Biochemist: The target is a putative ribonuclease H-like domain-containing protein from Senna tora: MELEVAEPPECGSLKFNVDGSCWRHNNSISCGGVLRDSDGRWITGFVRRMGKGNSLTAEMWAIYSSLQIAWDNRLKDIIIETDSLLAITLIKDGVDRFHPLKPLVSAICNLADRIGNINFTHSFREGNRVANALASSGHCMDFGLYSLDIPPSSCILLVEDDIRGVLFPRGFAG

The starting minibinder is: MELTSEEFERLARERGALSDDDDALLVFYSSEDSDEREVQLFVRDGDGKELFIFVNVTGMTDEEVVDDLFDDIREFLR

Structural biologist: All structures and binding effects here are computed, not measured.

Biochemist: Take Y29Q/Q40V/I53V. Binder Tyr29 lies against target Pro100 and Pro103, Gln40 hydrogen-bonds to the Pro100 backbone, and Ile53 contacts Gly51 and Lys52. Does this mutant compromise recognition?

Structural biologist: No, predicted recognition is about the same. Gln29 still meets target Pro100, while both valines only graze the target. New contacts from binder Phe52 and Phe54 may offset the losses. The starting design remains our template, the best so far.

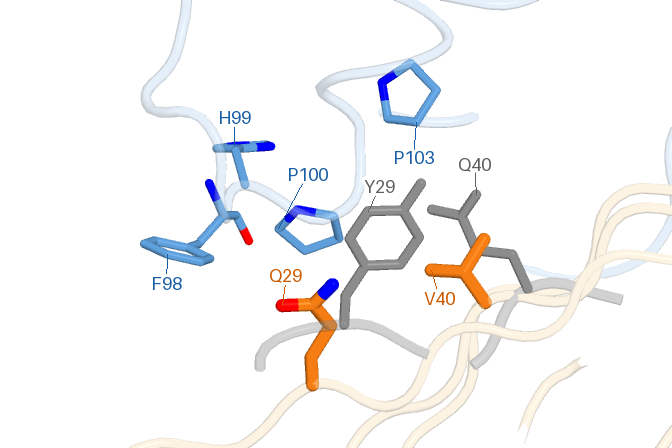
Y29Q/Q40V near target Pro100 and Pro103, with old side chains gray, new ones orange and target residues blue. Dashes in these pictures mark polar contacts in a single prediction; the text follows the consensus of the predictions, so the two can differ.

Biochemist: Does Y29E/E50K/L51D push affinity up or down? Besides Tyr29, it replaces binder Glu50, salt-bridged to target Arg48, and Leu51, which touches target Phe143.

Structural biologist: Sharply down, as predicted, with no reliable pose. Lysine may repel Arg48, and aspartate is a poor partner for an aromatic ring.

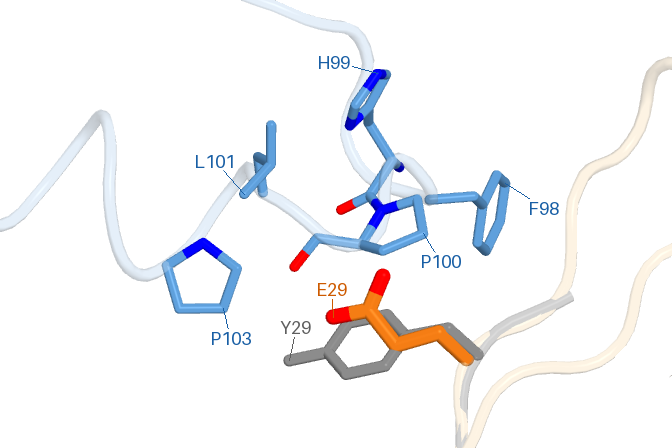
Y29E overlaid on the template's pose near target Pro100 and Pro103.

Biochemist: I need a binder at least as good as the template. Does Y29T/Q40N/F54Y clear that bar? Binder residues 29 and 40 contact target Pro100; Phe54, on strand 3, meets target Ile29, Thr57 and Trp61.

Structural biologist: No, it is predicted to fall far short, and its placement is uncertain. The shorter side chains might lose the Pro100 loop, but no mutation can be singled out.

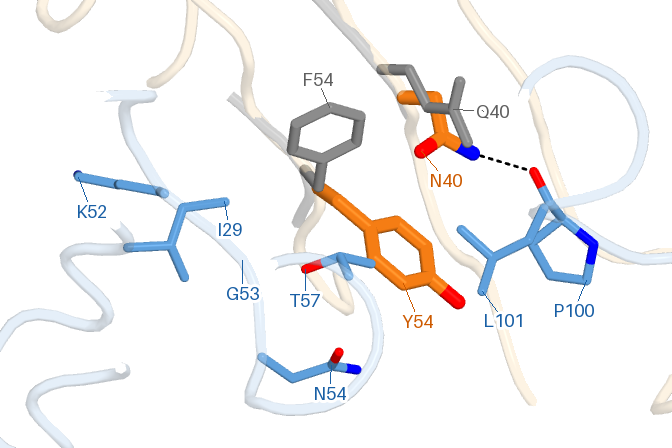
F54Y/Q40N near target Ile29, Thr57 and Pro100.

Biochemist: Classify Y29Q/E38W/E50W: enhancing, neutral or detrimental? Binder Tyr29 and Glu38 touch target Pro100, and Glu50 pairs with Arg48.

Structural biologist: Strongly detrimental in the prediction, without a convincing complex. Gln29 is tolerated in the first mutant, so I suspect the tryptophans, which add bulk and remove the salt bridge.

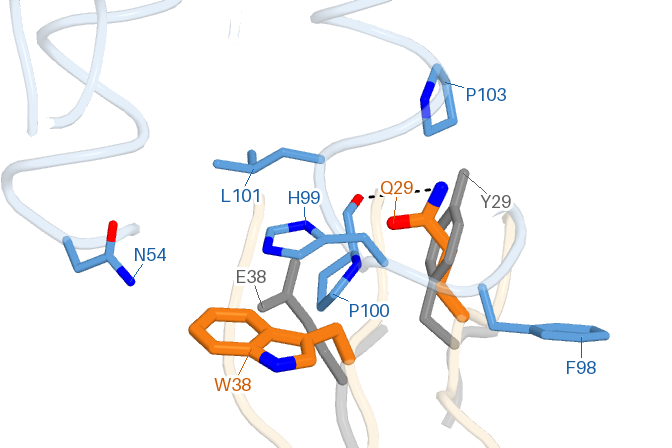
Y29Q/E38W near target Phe98, Pro100 and Pro103.

Biochemist: Does E32M/F52K/F54L compromise recognition? Binder Glu32 touches target Phe98. Binder Phe52 and Phe54 both contact target Trp61 and form backbone hydrogen bonds with its Met50–Lys52 stretch.

Structural biologist: Yes, severely: the prediction finds no dependable docking. Removing both rings and placing a charge on a nonpolar patch probably undermines that strand pairing.

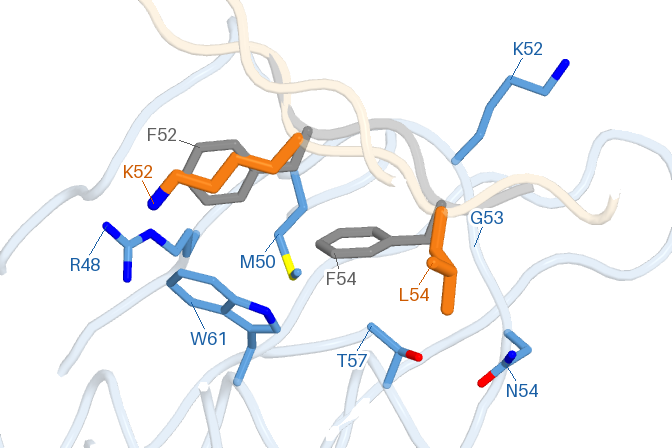
F52K/F54L superimposed on the template's pose near target Met50, Thr57 and Trp61.

Biochemist: Which way does E38K/I53L/V55N move affinity? Binder Glu38 meets target Pro100, Ile53 lies against Gly51 and Lys52, and Val55 brushes Lys52.

Structural biologist: Far down, computationally, with the pose unresolved. Beta-branched residues favor strands, so losing Ile53 and Val55 could loosen the binder's pairing edge.

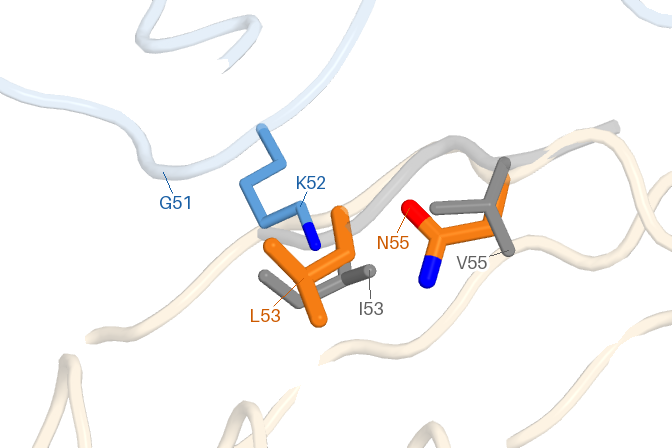
I53L/V55N overlaid on the template's pose beside target Gly51 and Lys52.

Biochemist: Does E32L/E50L/F76L at least match the template? Binder Glu32 contacts target Phe98, Glu50 pairs with Arg48, and Phe76, on helix 2, meets Lys52 and Phe143.

Structural biologist: No, it is expected to be much weaker, and no trustworthy pose emerges. Leucine supplies neither the charge nor the ring, and either loss could matter.

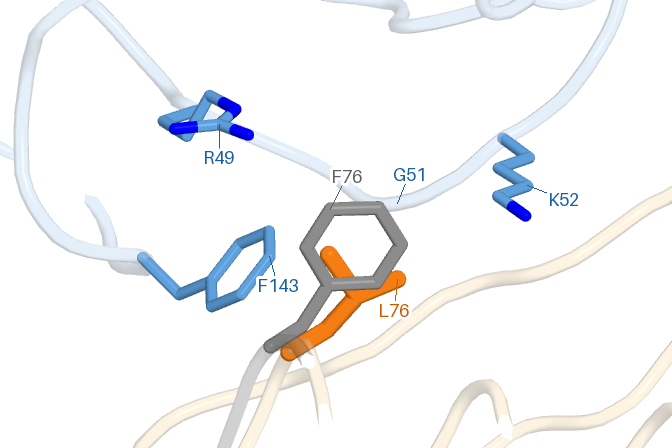
F76L near target Lys52 and Phe143.

Biochemist: How would you classify E38T/E50K/F76Y? The original binder residues contact target Pro100, Arg48 and Phe143, respectively.

Structural biologist: Highly detrimental, by prediction, with no settled binding mode. Tyrosine keeps the ring, so the repeated charge reversal opposite Arg48 is my main suspect.

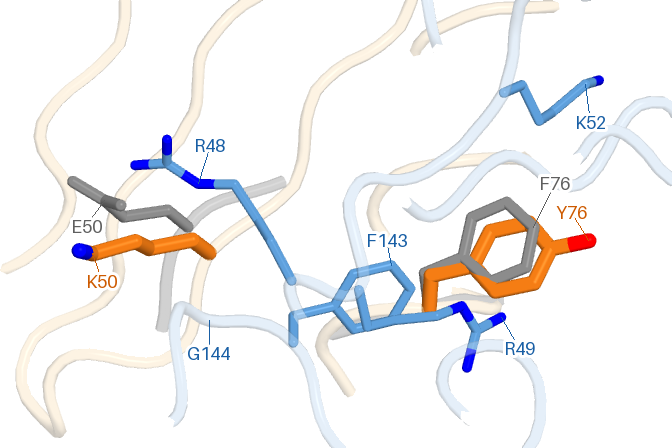
E50K/F76Y laid onto the template's pose near target Arg48 and Phe143.

Biochemist: Does recognition suffer with Q40R/F52L/V55S? Binder Gln40 bonds to the target's Pro100 backbone, Phe52 covers Met50 and Trp61, and Val55 grazes Lys52.

Structural biologist: Yes, predicted recognition drops steeply and the pose is doubtful. Leucine may cover the patch less well than phenylalanine, though the other mutations could contribute.

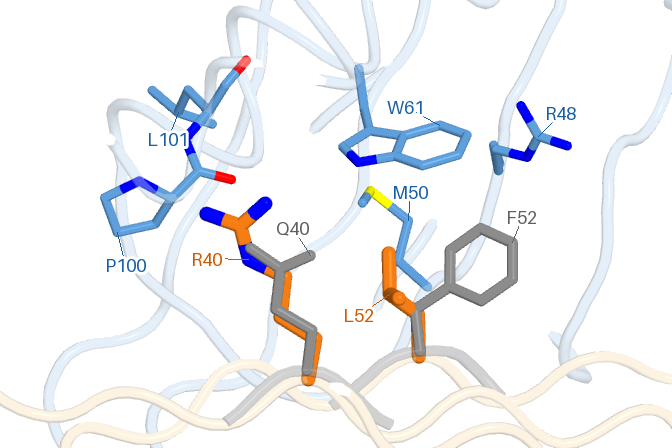
F52L/Q40R overlaid on the template's pose near target Met50, Trp61 and Pro100.

Biochemist: Up or down for S30M/L51E/I53Q? Binder Ser30 skims target Phe98, Leu51 meets Phe143, and Ile53 contacts Gly51 and Lys52.

Structural biologist: Well down in modelled affinity, with no credible placement. Making strand 3 more polar probably sacrifices hydrophobic contact.

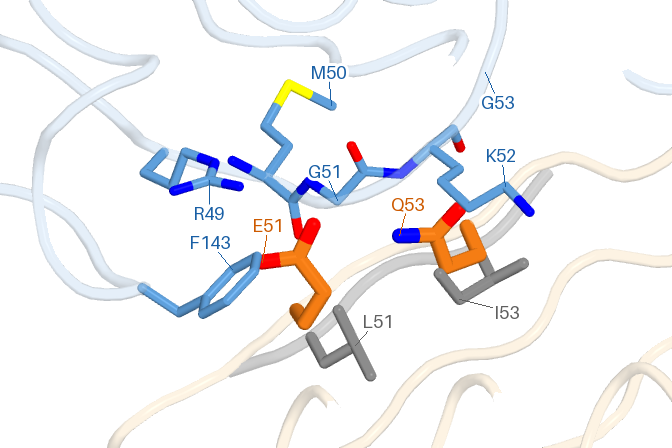
L51E/I53Q superimposed on the template's pose near target Gly51, Lys52 and Phe143.

Biochemist: Is Q40F/E50Q/D72Q at least the template's equal? Binder Gln40 hydrogen-bonds to target Pro100, while Glu50 and Asp72 form salt bridges with Arg48 and Lys52.

Structural biologist: No, it is predicted to be far inferior, with uncertain docking. Amides can hydrogen-bond, but lack the charge that these basic target residues seem to favor.

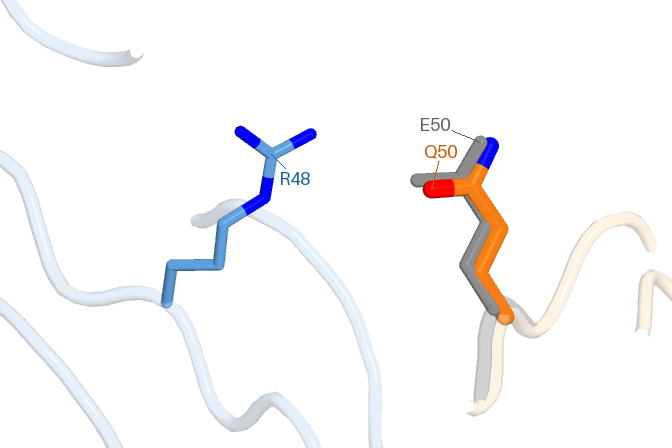
E50Q laid onto the template's pose beside target Arg48.

Biochemist: Is D33Y/Q40T/F54Y enhancing, neutral or detrimental? Binder Asp33 has no stable contact, Gln40 bonds to target Pro100, and Phe54 meets Ile29, Thr57 and Trp61.

Structural biologist: Enhancing, as predicted, so this becomes the template. Binder Tyr54 keeps the backbone bond to target Lys52 and contacts Asn54, Thr57 and Pro100. Thr40 only brushes Pro100, and Tyr33 makes no lasting contact. Tyrosine may suit this partly polar spot, but F54Y also appears in a much poorer mutant, so context matters.

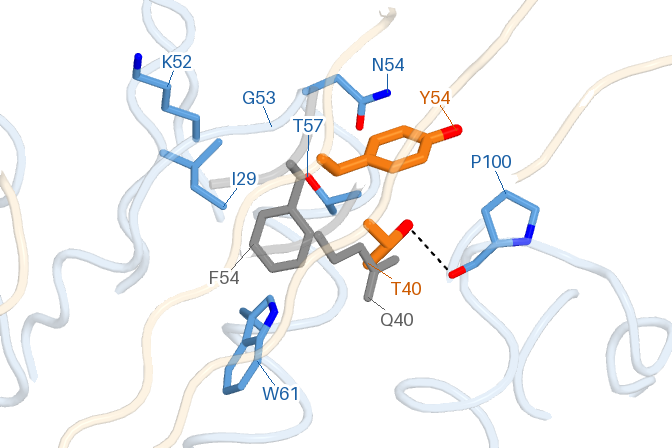
F54Y/Q40T near target Asn54, Thr57 and Pro100.

Biochemist: Does V27L/D72E/F76Q compromise the new template's recognition? Binder Val27 has no steady partner, Asp72 pairs with target Lys52, and Phe76 touches Gly51, Lys52 and Phe143.

Structural biologist: Yes, badly, in the prediction, and the pose is unreliable. Glu72 retains its charge, so losing the Phe76 ring seems likelier to blame, although side-chain length could matter too.

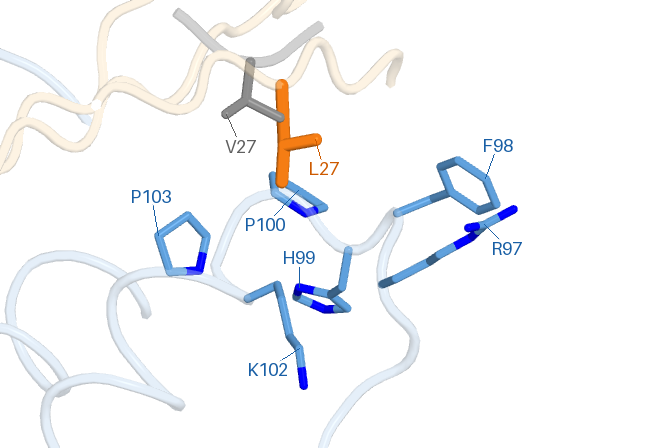
V27L near target Pro100 and Pro103.

Biochemist: Does T40M/V66L/D72N raise or lower affinity? Binder Thr40 grazes target Pro100, Val66 has no steady contact, and Asp72 is salt-bridged to Lys52.

Structural biologist: It lowers predicted affinity. Met40 reaches target Pro103 and Leu66 gains no partner. Asn72 hydrogen-bonds to Lys52, probably a weaker substitute for the salt bridge.

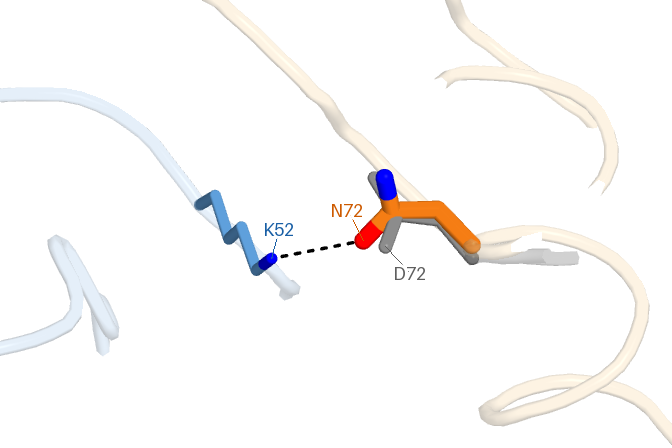
D72N beside target Lys52.

Biochemist: Does E38A/K49I/E50T meet the template's standard? Binder Glu38 skims target Pro100, Lys49 touches Phe143, and Glu50 engages Arg48, Trp61 and Gln68.

Structural biologist: No, the prediction puts it far below, without a dependable pose. Threonine is short and uncharged, so it probably cannot replace Glu50.

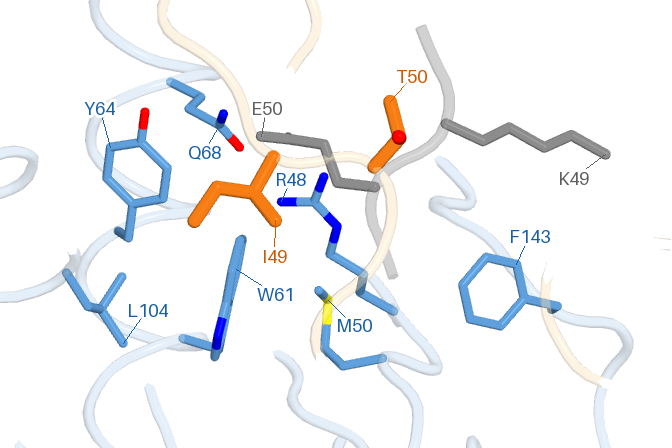
K49I/E50T overlaid on the template's pose near target Arg48, Gln68 and Phe143.

Biochemist: What class is Y29R/E38I/I53V? Binder Tyr29 rests on target Phe98 and Pro100, Glu38 grazes Pro100, and Ile53 meets Gly51 and Lys52.

Structural biologist: Enhancing, by prediction, and it becomes the template. Arg29 hydrogen-bonds to the target's Pro100 backbone and touches Pro103, Ile38 settles against Pro100, and Val53 just brushes Lys52. Binder Tyr33 now hydrogen-bonds to target Asp96 and contacts Phe98. A better grip on this loop plausibly explains the gain, though no mutation is isolated.

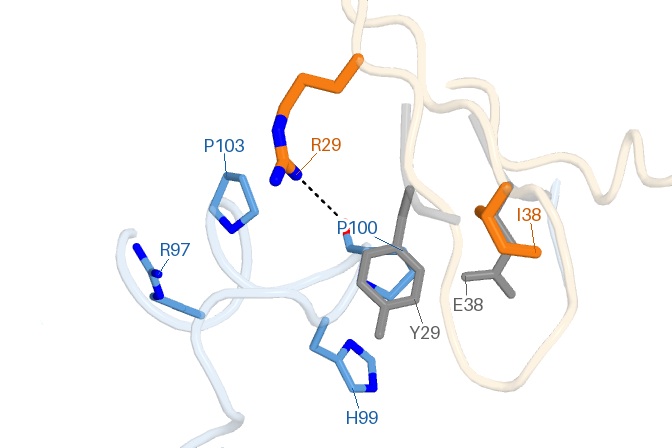
Y29R/E38I near target Pro100 and Pro103, with the old binder laid onto the new pose.

Biochemist: Does S31F/E50Q/F76W compromise recognition? Binder Ser31 skims target Phe98 and Pro100, Glu50 pairs with Arg48, and Phe76 lies against Phe143.

Structural biologist: Yes, predicted recognition is much poorer. The pose shifts: Phe31 finds no steady partner, Gln50 and Trp76 make only glancing contacts, and binder Tyr33 loses target Asp96. The missing salt bridge and larger rings may unseat the binder.

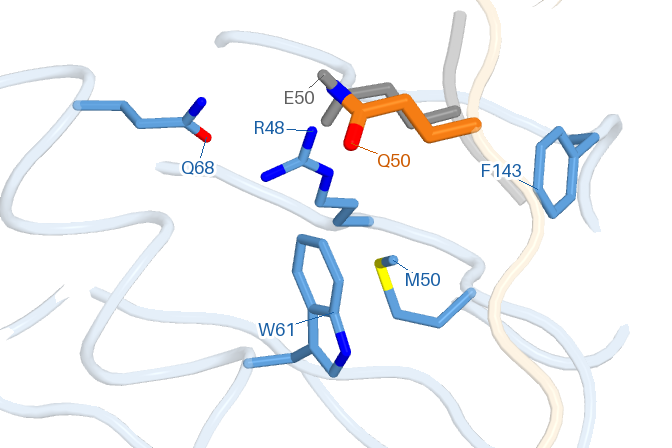
E50Q near target Arg48, Met50 and Trp61.

Biochemist: Which design is best overall?

Structural biologist: The one carrying Y29R/D33Y/E38I/Q40T/I53V/F54Y, predicted to be far better than the start, with a confident interface: MELTSEEFERLARERGALSDDDDALLVFRSSEYSDERIVTLFVRDGDGKELFVYVNVTGMTDEEVVDDLFDDIREFLR

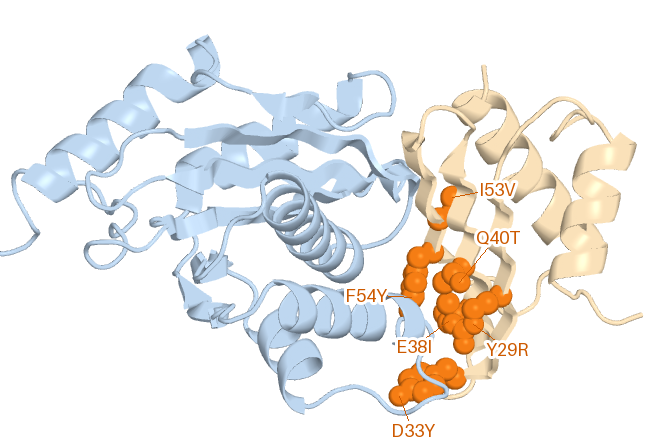
The final complex, target pale blue and binder pale orange, with side chains that differ from the start as orange spheres.

Biochemist: What does this target want from a binder?

Structural biologist: The predictions favor a strand paired with target Met50–Lys52, with aromatic binder residues 52 and 54 covering target Thr57, Trp61 and Leu101. They favor acids at binder 50 and 72, facing target Arg48 and Lys52, and nonpolar Leu51 and Phe76 against target Phe143. The target's Asp96–Pro103 stretch suits binder Arg29 and Tyr33, which combine hydrogen bonding with packing, and a nonpolar Ile38.

They disfavor removing those acids, charging binder 51, or replacing Phe52 or Phe76. Every mutant that alters Glu50 is predicted to be far worse. Because the mutations always come in groups, each preference remains an inference.